# Fitting a nanobody to a nucleoside phosphorylase

A lysine reaches out from a strand of pyrimidine/purine nucleoside phosphorylase from Acinetobacter baylyi, offering a binder both a charged tip and a greasy stem. The site around it mixes leucines, aromatic rings and polar side chains.

Target sequence: MSSAQFDHVTVIKKSNVYFGGLCISHTVQFEDGTKKTLGVILPTEQPLTFETHVPERMEIISGECRVKIADSTESELFRAGQSFYVPGNSLFKIETDEVLDYVCHLEG

Starting nanobody (VHH): QVQLVESGGGLVQPGGSLRLSCAASGFTYKFPIINWVRQPPGKGLEWVSDIVLNINMTTYVDSVEGRFTIIRDNDKKMVYLQMTSLKTEDTAVYYCAKDGGREDGLEFDHEGQGTQVTVSS

Folding the sequences together gives this model.
Amino acid sequence: MSSAQFDHVTVIKKSNVYFGGLCISHTVQFEDGTKKTLGVILPTEQPLTFETHVPERMEIISGECRVKIADSTESELFRAGQSFYVPGNSLFKIETDEVLDYVCHLEG
Amino acid sequence: QVQLVESGGGLVQPGGSLRLSCAASGFTYKFPIINWVRQPPGKGLEWVSDIVLNINMTTYVDSVEGRFTIIRDNDKKMVYLQMTSLKTEDTAVYYCAKDGGREDGLEFDHEGQGTQVTVSS
């Protein structure tokens, strides 16, 4: 829904590299001090598990993924334009068969 | 610290069943994850399944979905891999392992010698 860009943000130069490079993101900081990460996940051969400290909204920008959220026993499919919510102090498992672009909105 | 010791391997015929055991202790992590990984002859490690112990969430690689089941027994500090409908391609040394952590990639941290599963007629 929002525009394809963030304006007036500080970009942290050092990337966040996870899972041997299967997930790479950059942190951006807004004027009010809030942070988001913009990231890419490469095709996965096993689900990647992410723990949450604060609630997160994962917005899919490009691609398609299958996600198990918190203690759910079933995977859900999310495509570009869709988001999913993960409670704080929880986790999600994510897998994709293609390059996946996302924005992680920290909601805490 | 975390201690993971697997056992229960053996020789079975195709279509047979076998239950592997993993004695698992020492976790202080909020979401302890135990993985089953295997090493087929002449190949590297491949992931088979995992369980998030405190919430009993299980995930399986597609090729074993419906045939393998992880079962936990928290009182005995045991995790089992119940294998059924075994195929020759399931032949491998099996390990239970913890993640190396997301900063260390998807390398699995296993301490045991592994347990051999051989599926052969």

That lysine is target Lys93, counting sequentially along each chain rather than by an antibody scheme. All structures and binding effects here are computed predictions, not laboratory results. Each variant is built on the baseline, the best design so far, and compared with it.

## 1. Y29K

Problem: What happens when Y29K trades a binder tyrosine for lysine?

Solution: Predicted affinity rises, and this variant becomes the baseline. Neither side chain holds a lasting contact with the target, so the contacts leave the gain unexplained.

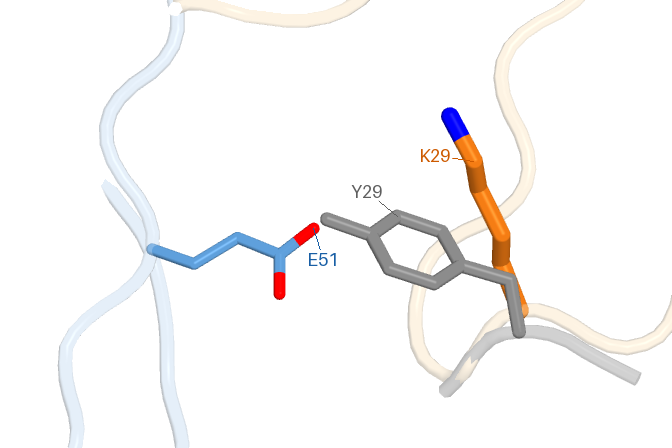
Y29K near target Glu51, with the old side chain gray, the new one orange and target residues blue. Each close-up shows one of several predicted models, with close polar atoms joined by dashes; the discussion ignores those that don't recur across predictions.

## 2. D104E

Problem: Does lengthening an acidic side chain with D104E matter?

Solution: Predicted affinity holds steady, and the baseline stays. Binder Asp104 only grazes target Phe19 and Gly20, whereas glutamate forms backbone hydrogen bonds with them. Packing lost elsewhere may offset those bonds.

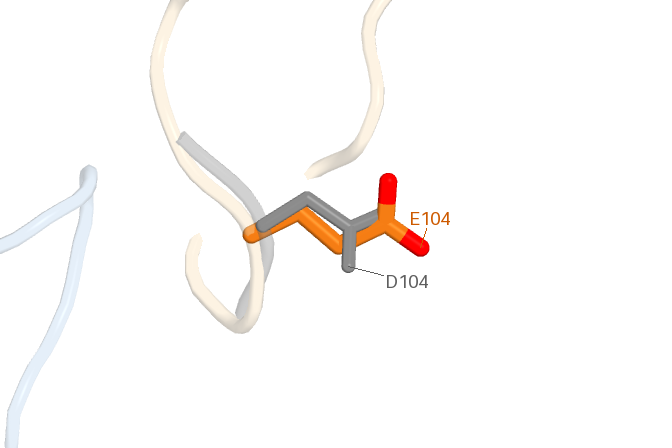
D104E, with no target residue close enough to draw.

## 3. K30R, M57F, R102N

Problem: How do K30R, M57F and R102N fare together?

Solution: Predicted affinity probably falls, so none is kept. Binder Arg30 preserves a hydrogen bond to target Asn89, and Phe57 adds packing against target Ile69. However, Asn102 gives up arginine's packing against target Tyr18 and Phe19 and its backbone hydrogen bond to the latter, a plausible cost.

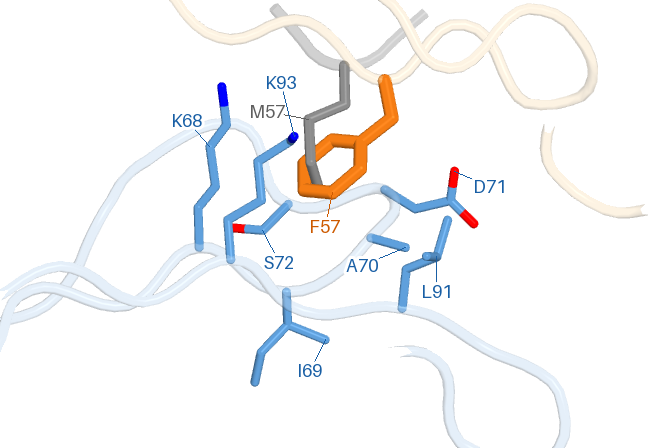
M57F beside target Lys68, Ile69, Ala70, Leu91 and Lys93.

## 4. K30R

Problem: What does K30R do alone?

Solution: Predicted affinity barely moves, and lysine stays. Both positive side chains rest against target Asn89 and hydrogen-bond to it, so they appear interchangeable here.

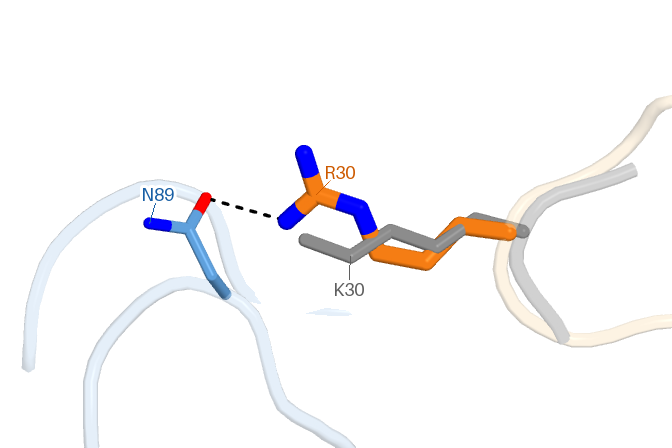
K30R beside target Asn89.

## 5. F31K, M57W, T58E

Problem: What follows when F31K, M57W and T58E introduce two charges and a bulky ring?

Solution: Predicted affinity falls sharply, and the variant is dropped. In the baseline, binder Phe31 nestles against target Glu51, Asn89, Ser90 and Leu91. Binder Met57 covers target Lys68, Ala70, Leu91 and Lys93, and Thr58 makes a backbone hydrogen bond to target Lys68. The variant cannot be placed reliably on the target, and no single substitution can take the blame.

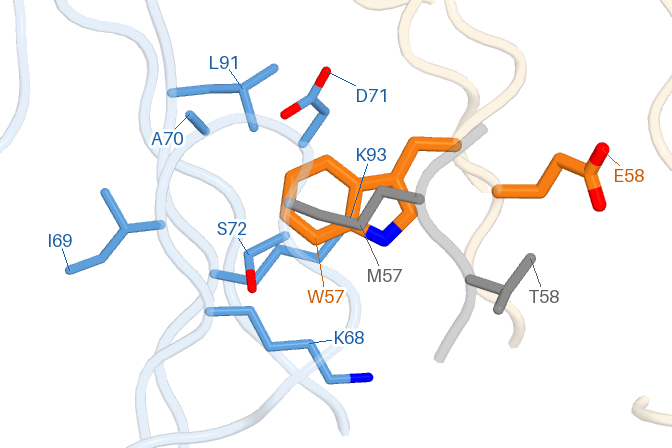
M57W and T58E near target Lys68, Ala70, Leu91 and Lys93.

## 6. I33S, N35Q, T59D

Problem: How does the more polar combination I33S, N35Q and T59D perform?

Solution: Predicted affinity decreases, leaving the baseline in place. Binder Asp59 gains salt bridges to target Lys68 and Lys93 but sits near the like-charged target Glu95. Binder Ser33 loses isoleucine's packing against target Thr49, while position 35 still just skims target Gln46. Repulsion or lost packing may outweigh the new bridges.

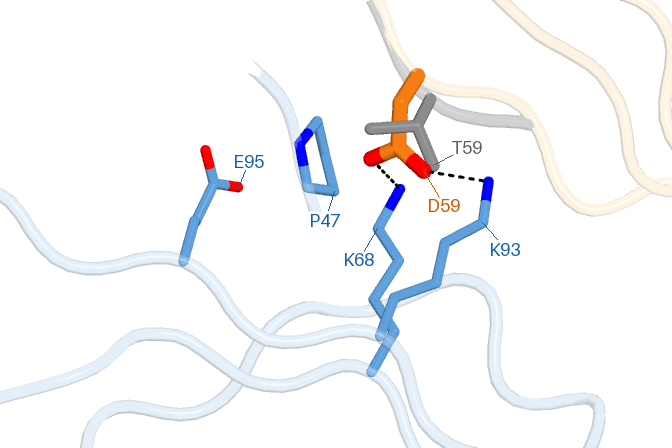
T59D among target Pro47, Lys68, Lys93 and Glu95.

## 7. M57F, R102T, G105T

Problem: What comes of joining M57F with R102T and G105T?

Solution: Predicted affinity is essentially unchanged, and nothing carries forward. Binder Phe57 again reaches target Ile69, Thr102 loses arginine's contacts, and Thr105 hardly meets the target. Binder Glu103 takes over the backbone hydrogen bond to target Phe19, which may cushion the loss.

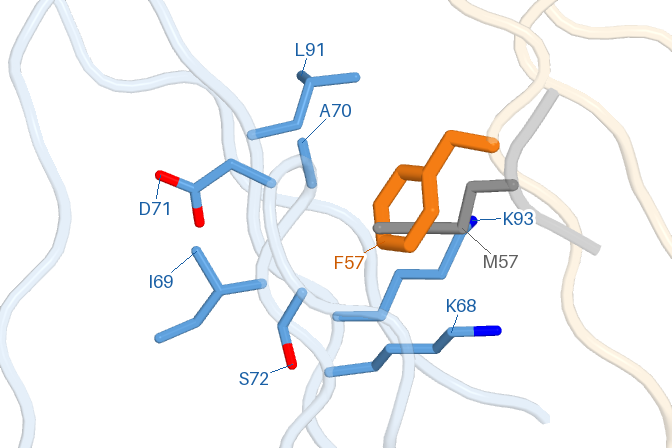
M57F with target Lys68 through Ser72, Leu91 and Lys93.

## 8. G105T

Problem: What if G105T alone puts a side chain where glycine has none?

Solution: Predicted affinity stays level, so glycine remains. Binder Thr105 now leans on target Gly20, and binder Lys29 and Arg102 gain polar links to target Glu51. Packing lost at target Leu22 and Leu91 may cancel these gains.

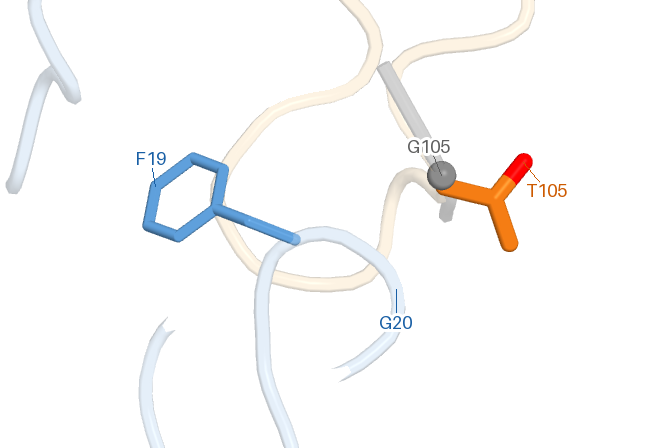
G105T beside target Phe19 and Gly20.

## 9. F31A

Problem: What is the effect of trimming a ring to a methyl group with F31A?

Solution: A steep fall in predicted affinity rules this variant out. With the ring gone from its seat against target Glu51, Asn89, Ser90 and Leu91, no dependable bound arrangement emerges. This lone substitution suggests that binder Phe31 is an anchor, and its loss could also account for variant 5.

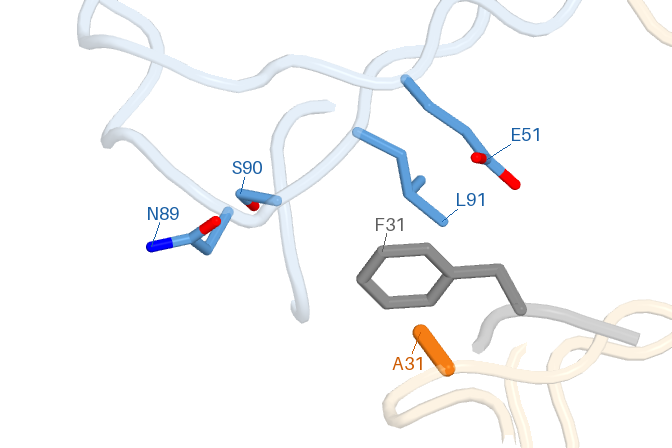
F31A facing target Glu51, Asn89, Ser90 and Leu91.

## 10. M57F, G105N, F108Y

Problem: Where do M57F, G105N and F108Y take the design?

Solution: Predicted affinity increases slightly, and all three enter the baseline. Binder Phe57 trades target Leu91 for Ile69 while staying against target Lys68, Ala70 and Lys93, where the lysine stems may suit a flat ring. Binder Asn105 hydrogen-bonds to the backbone of target Gly20, and Tyr108 turns packing against target Gln46 into a hydrogen bond. Any of these could contribute.

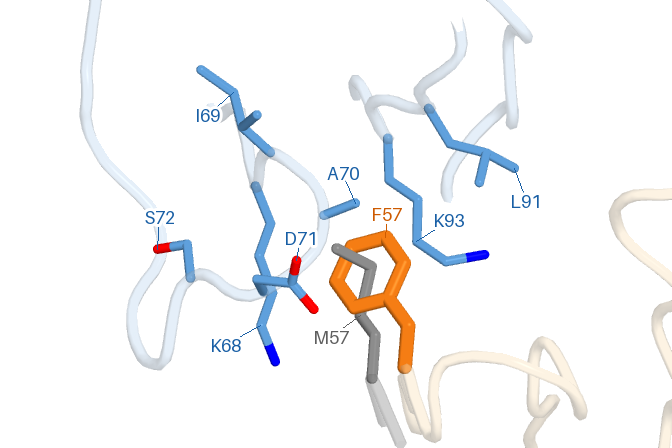
M57F amid target Lys68, Ile69, Ala70, Leu91 and Lys93.

## 11. Y108F

Problem: Does removing the hydroxyl again with Y108F make a difference?

Solution: Predicted affinity is about the same, and tyrosine stays. Binder Phe108 loses the hydrogen bond to target Gln46 and merely brushes it. That bond seems to be worth little, perhaps because water can serve as well.

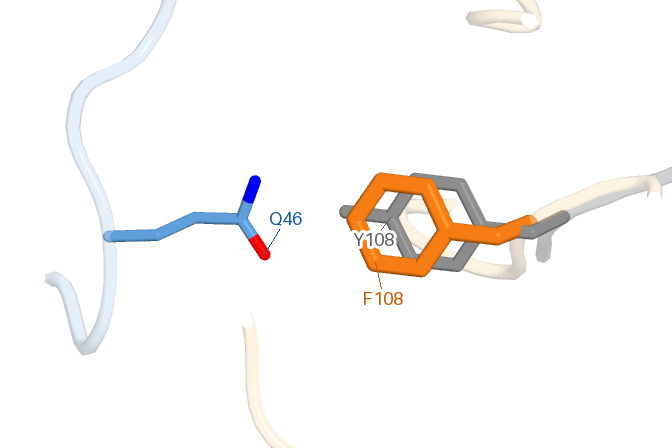
Y108F beside target Gln46.

## 12. K30R, E103Y, D104E

Problem: How does the binder respond to K30R, E103Y and D104E?

Solution: Predicted affinity rises, making this the baseline. Binder Tyr103 settles against target Tyr18, which glutamate scarcely reaches. Binder Arg30 loses the hydrogen bond to target Asn89, Glu104 remains peripheral, and binder Asp62 gains a salt bridge to target Arg66. K30R and D104E are each neutral on an earlier baseline, so aromatic packing is a plausible explanation, though E103Y is not tested alone.

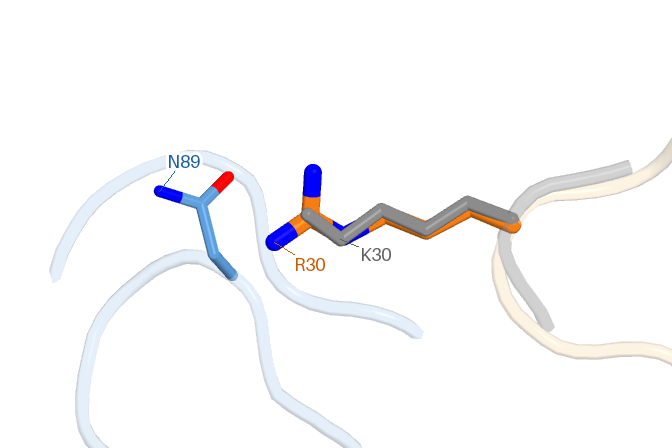
K30R near target Asn89.

## 13. F57M, Y103P, E104D

Problem: What happens when two reversions, F57M and E104D, accompany Y103P?

Solution: Predicted affinity decreases greatly, and the baseline stands. Binder Met57 exchanges target Ile69 for Leu91, Asp104 stays marginal, and the salt bridge to target Arg66 disappears. Binder Pro103 still meets target Tyr18 and replaces binder Arg102 as the backbone partner of target Phe19. Rigid proline may reshape the loop unfavorably, but its effect cannot be separated from the reversions.

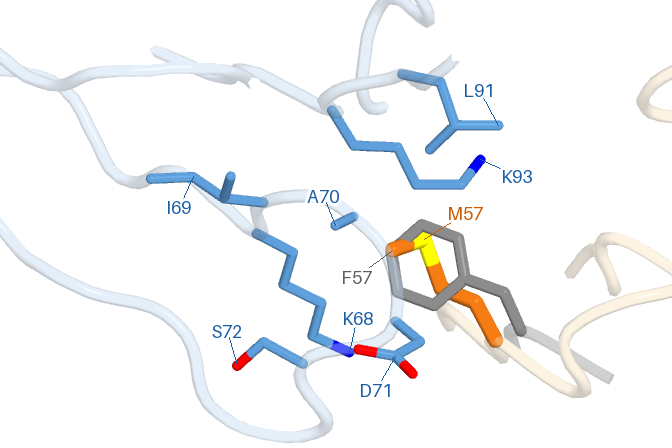
F57M beside target Lys68, Ile69, Ala70, Leu91 and Lys93.

## 14. T58W

Problem: What does the much larger side chain of T58W bring?

Solution: Predicted affinity shows no real change, so threonine is retained. Both residues hydrogen-bond to target Lys68 through the backbone, which probably makes side-chain size unimportant here.

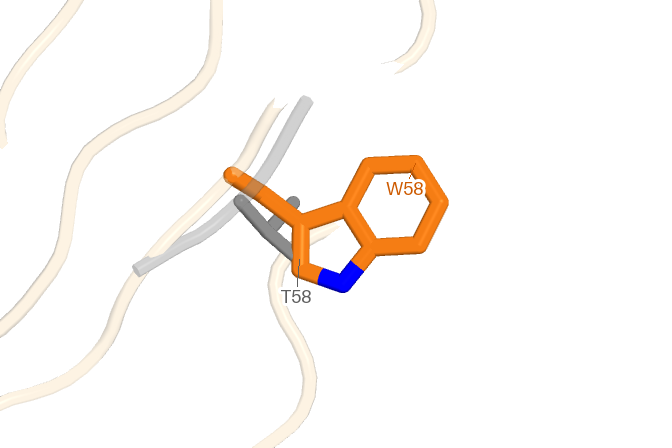
T58W, with no target residue near enough to show.

## 15. K29G, Y103E, N105G

Problem: How do the smaller residues of K29G, Y103E and N105G compare?

Solution: Predicted affinity remains similar, and the baseline is kept. Binder position 29 still has no stable partner, and position 105 only skirts target Phe19 and Gly20. Binder Glu103 loses the packing against target Tyr18, but binder Arg102 gains a hydrogen bond to that residue and may compensate. Tyrosine at 103 therefore looks dispensable in this setting.

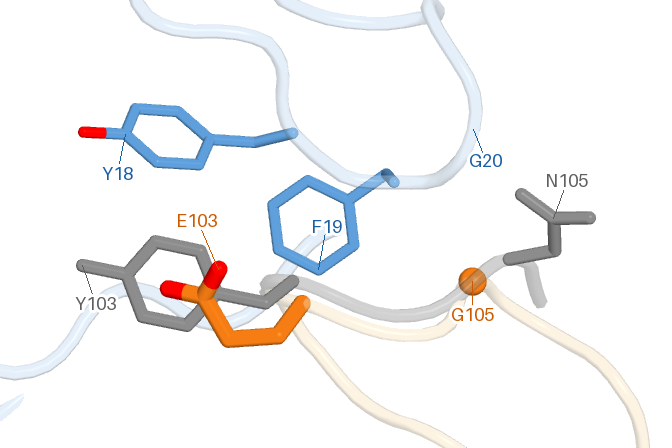
N105G and Y103E near target Tyr18, Phe19 and Gly20.

## 16. R30K, F57M, N105T

Problem: What results from combining R30K, F57M and N105T?

Solution: Predicted affinity falls, and the variant is set aside. Binder Lys30 regains its hydrogen bond to target Asn89, while Thr105 stays at the fringe. Binder Met57 again gives up target Ile69 for Leu91, and the links from binder Thr59 to target Lys93 and from binder Asp62 to target Arg66 vanish. The same losses in variant 13 suggest a preference for Phe57, without isolating it.

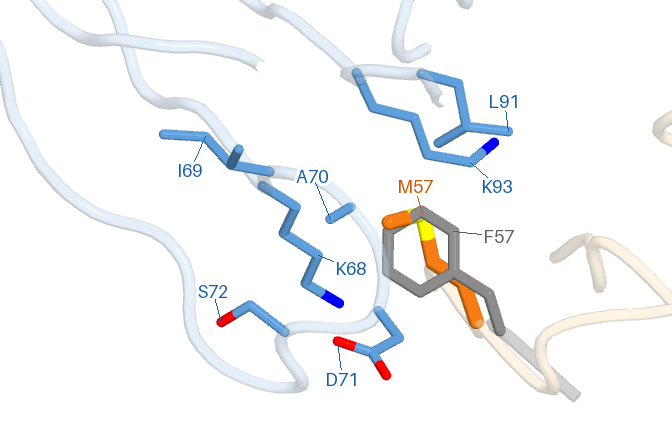
F57M with target Lys68 through Ser72, Leu91 and Lys93.

## 17. K29D, N56G, N105S

Problem: What does the charge reversal K29D do alongside N56G and N105S?

Solution: Predicted affinity hardly shifts, and none is adopted. Binder positions 29 and 56 lack persistent contacts before and after, and Ser105, like asparagine, only grazes target Phe19 and Gly20. A positive charge at 29 thus seems unnecessary.

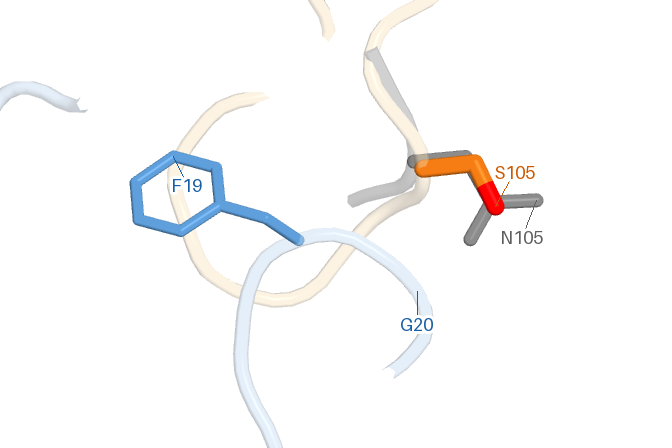
N105S beside target Phe19 and Gly20.

## What this target wants

Variant 12 is the best design overall, carrying Y29K, K30R, M57F, E103Y, D104E, G105N and F108Y. Its predicted affinity is far above that of the starting nanobody, and its interface is modelled with moderate confidence.

Final sequence: QVQLVESGGGLVQPGGSLRLSCAASGFTKRFPIINWVRQPPGKGLEWVSDIVLNINFTTYVDSVEGRFTIIRDNDKKMVYLQMTSLKTEDTAVYYCAKDGGRYENLEYDHEGQGTQVTVSS

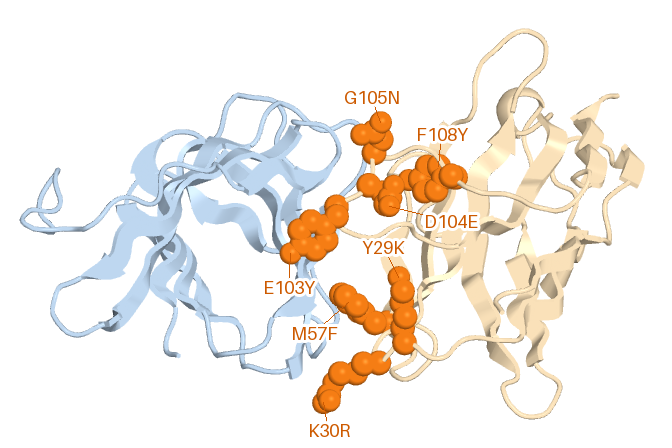
The final complex, with the target pale blue, the binder pale orange and side chains that differ from the start as orange spheres.

The predictions most clearly favor a large hydrophobic ring at binder position 31, against target Leu91 and its neighbors. More tentatively, they favor phenylalanine at 57 along target Lys68 and Lys93. They also lean toward a loop that hydrogen-bonds to the backbone of target Phe19 and covers target Tyr18, as binder Arg102 and Tyr103 do between them.

Around this core, the binder's acidic Asp50 and Asp62 pair with target Lys93 and Arg66, while binder Trp47, Val52 and Leu106 supply hydrophobic packing, although none of these is tested by substitution. Binder positions 30, 58, 104, 105 and 108 each tolerate some change.

The predictions argue against a small residue at binder position 31. On the evidence of combined substitutions, they also caution against lysine there, proline at 103, and a small polar residue at 33 together with an acid at 59. Extra hydrogen bonds and salt bridges do not reliably raise predicted affinity, especially when packing is lost in the exchange.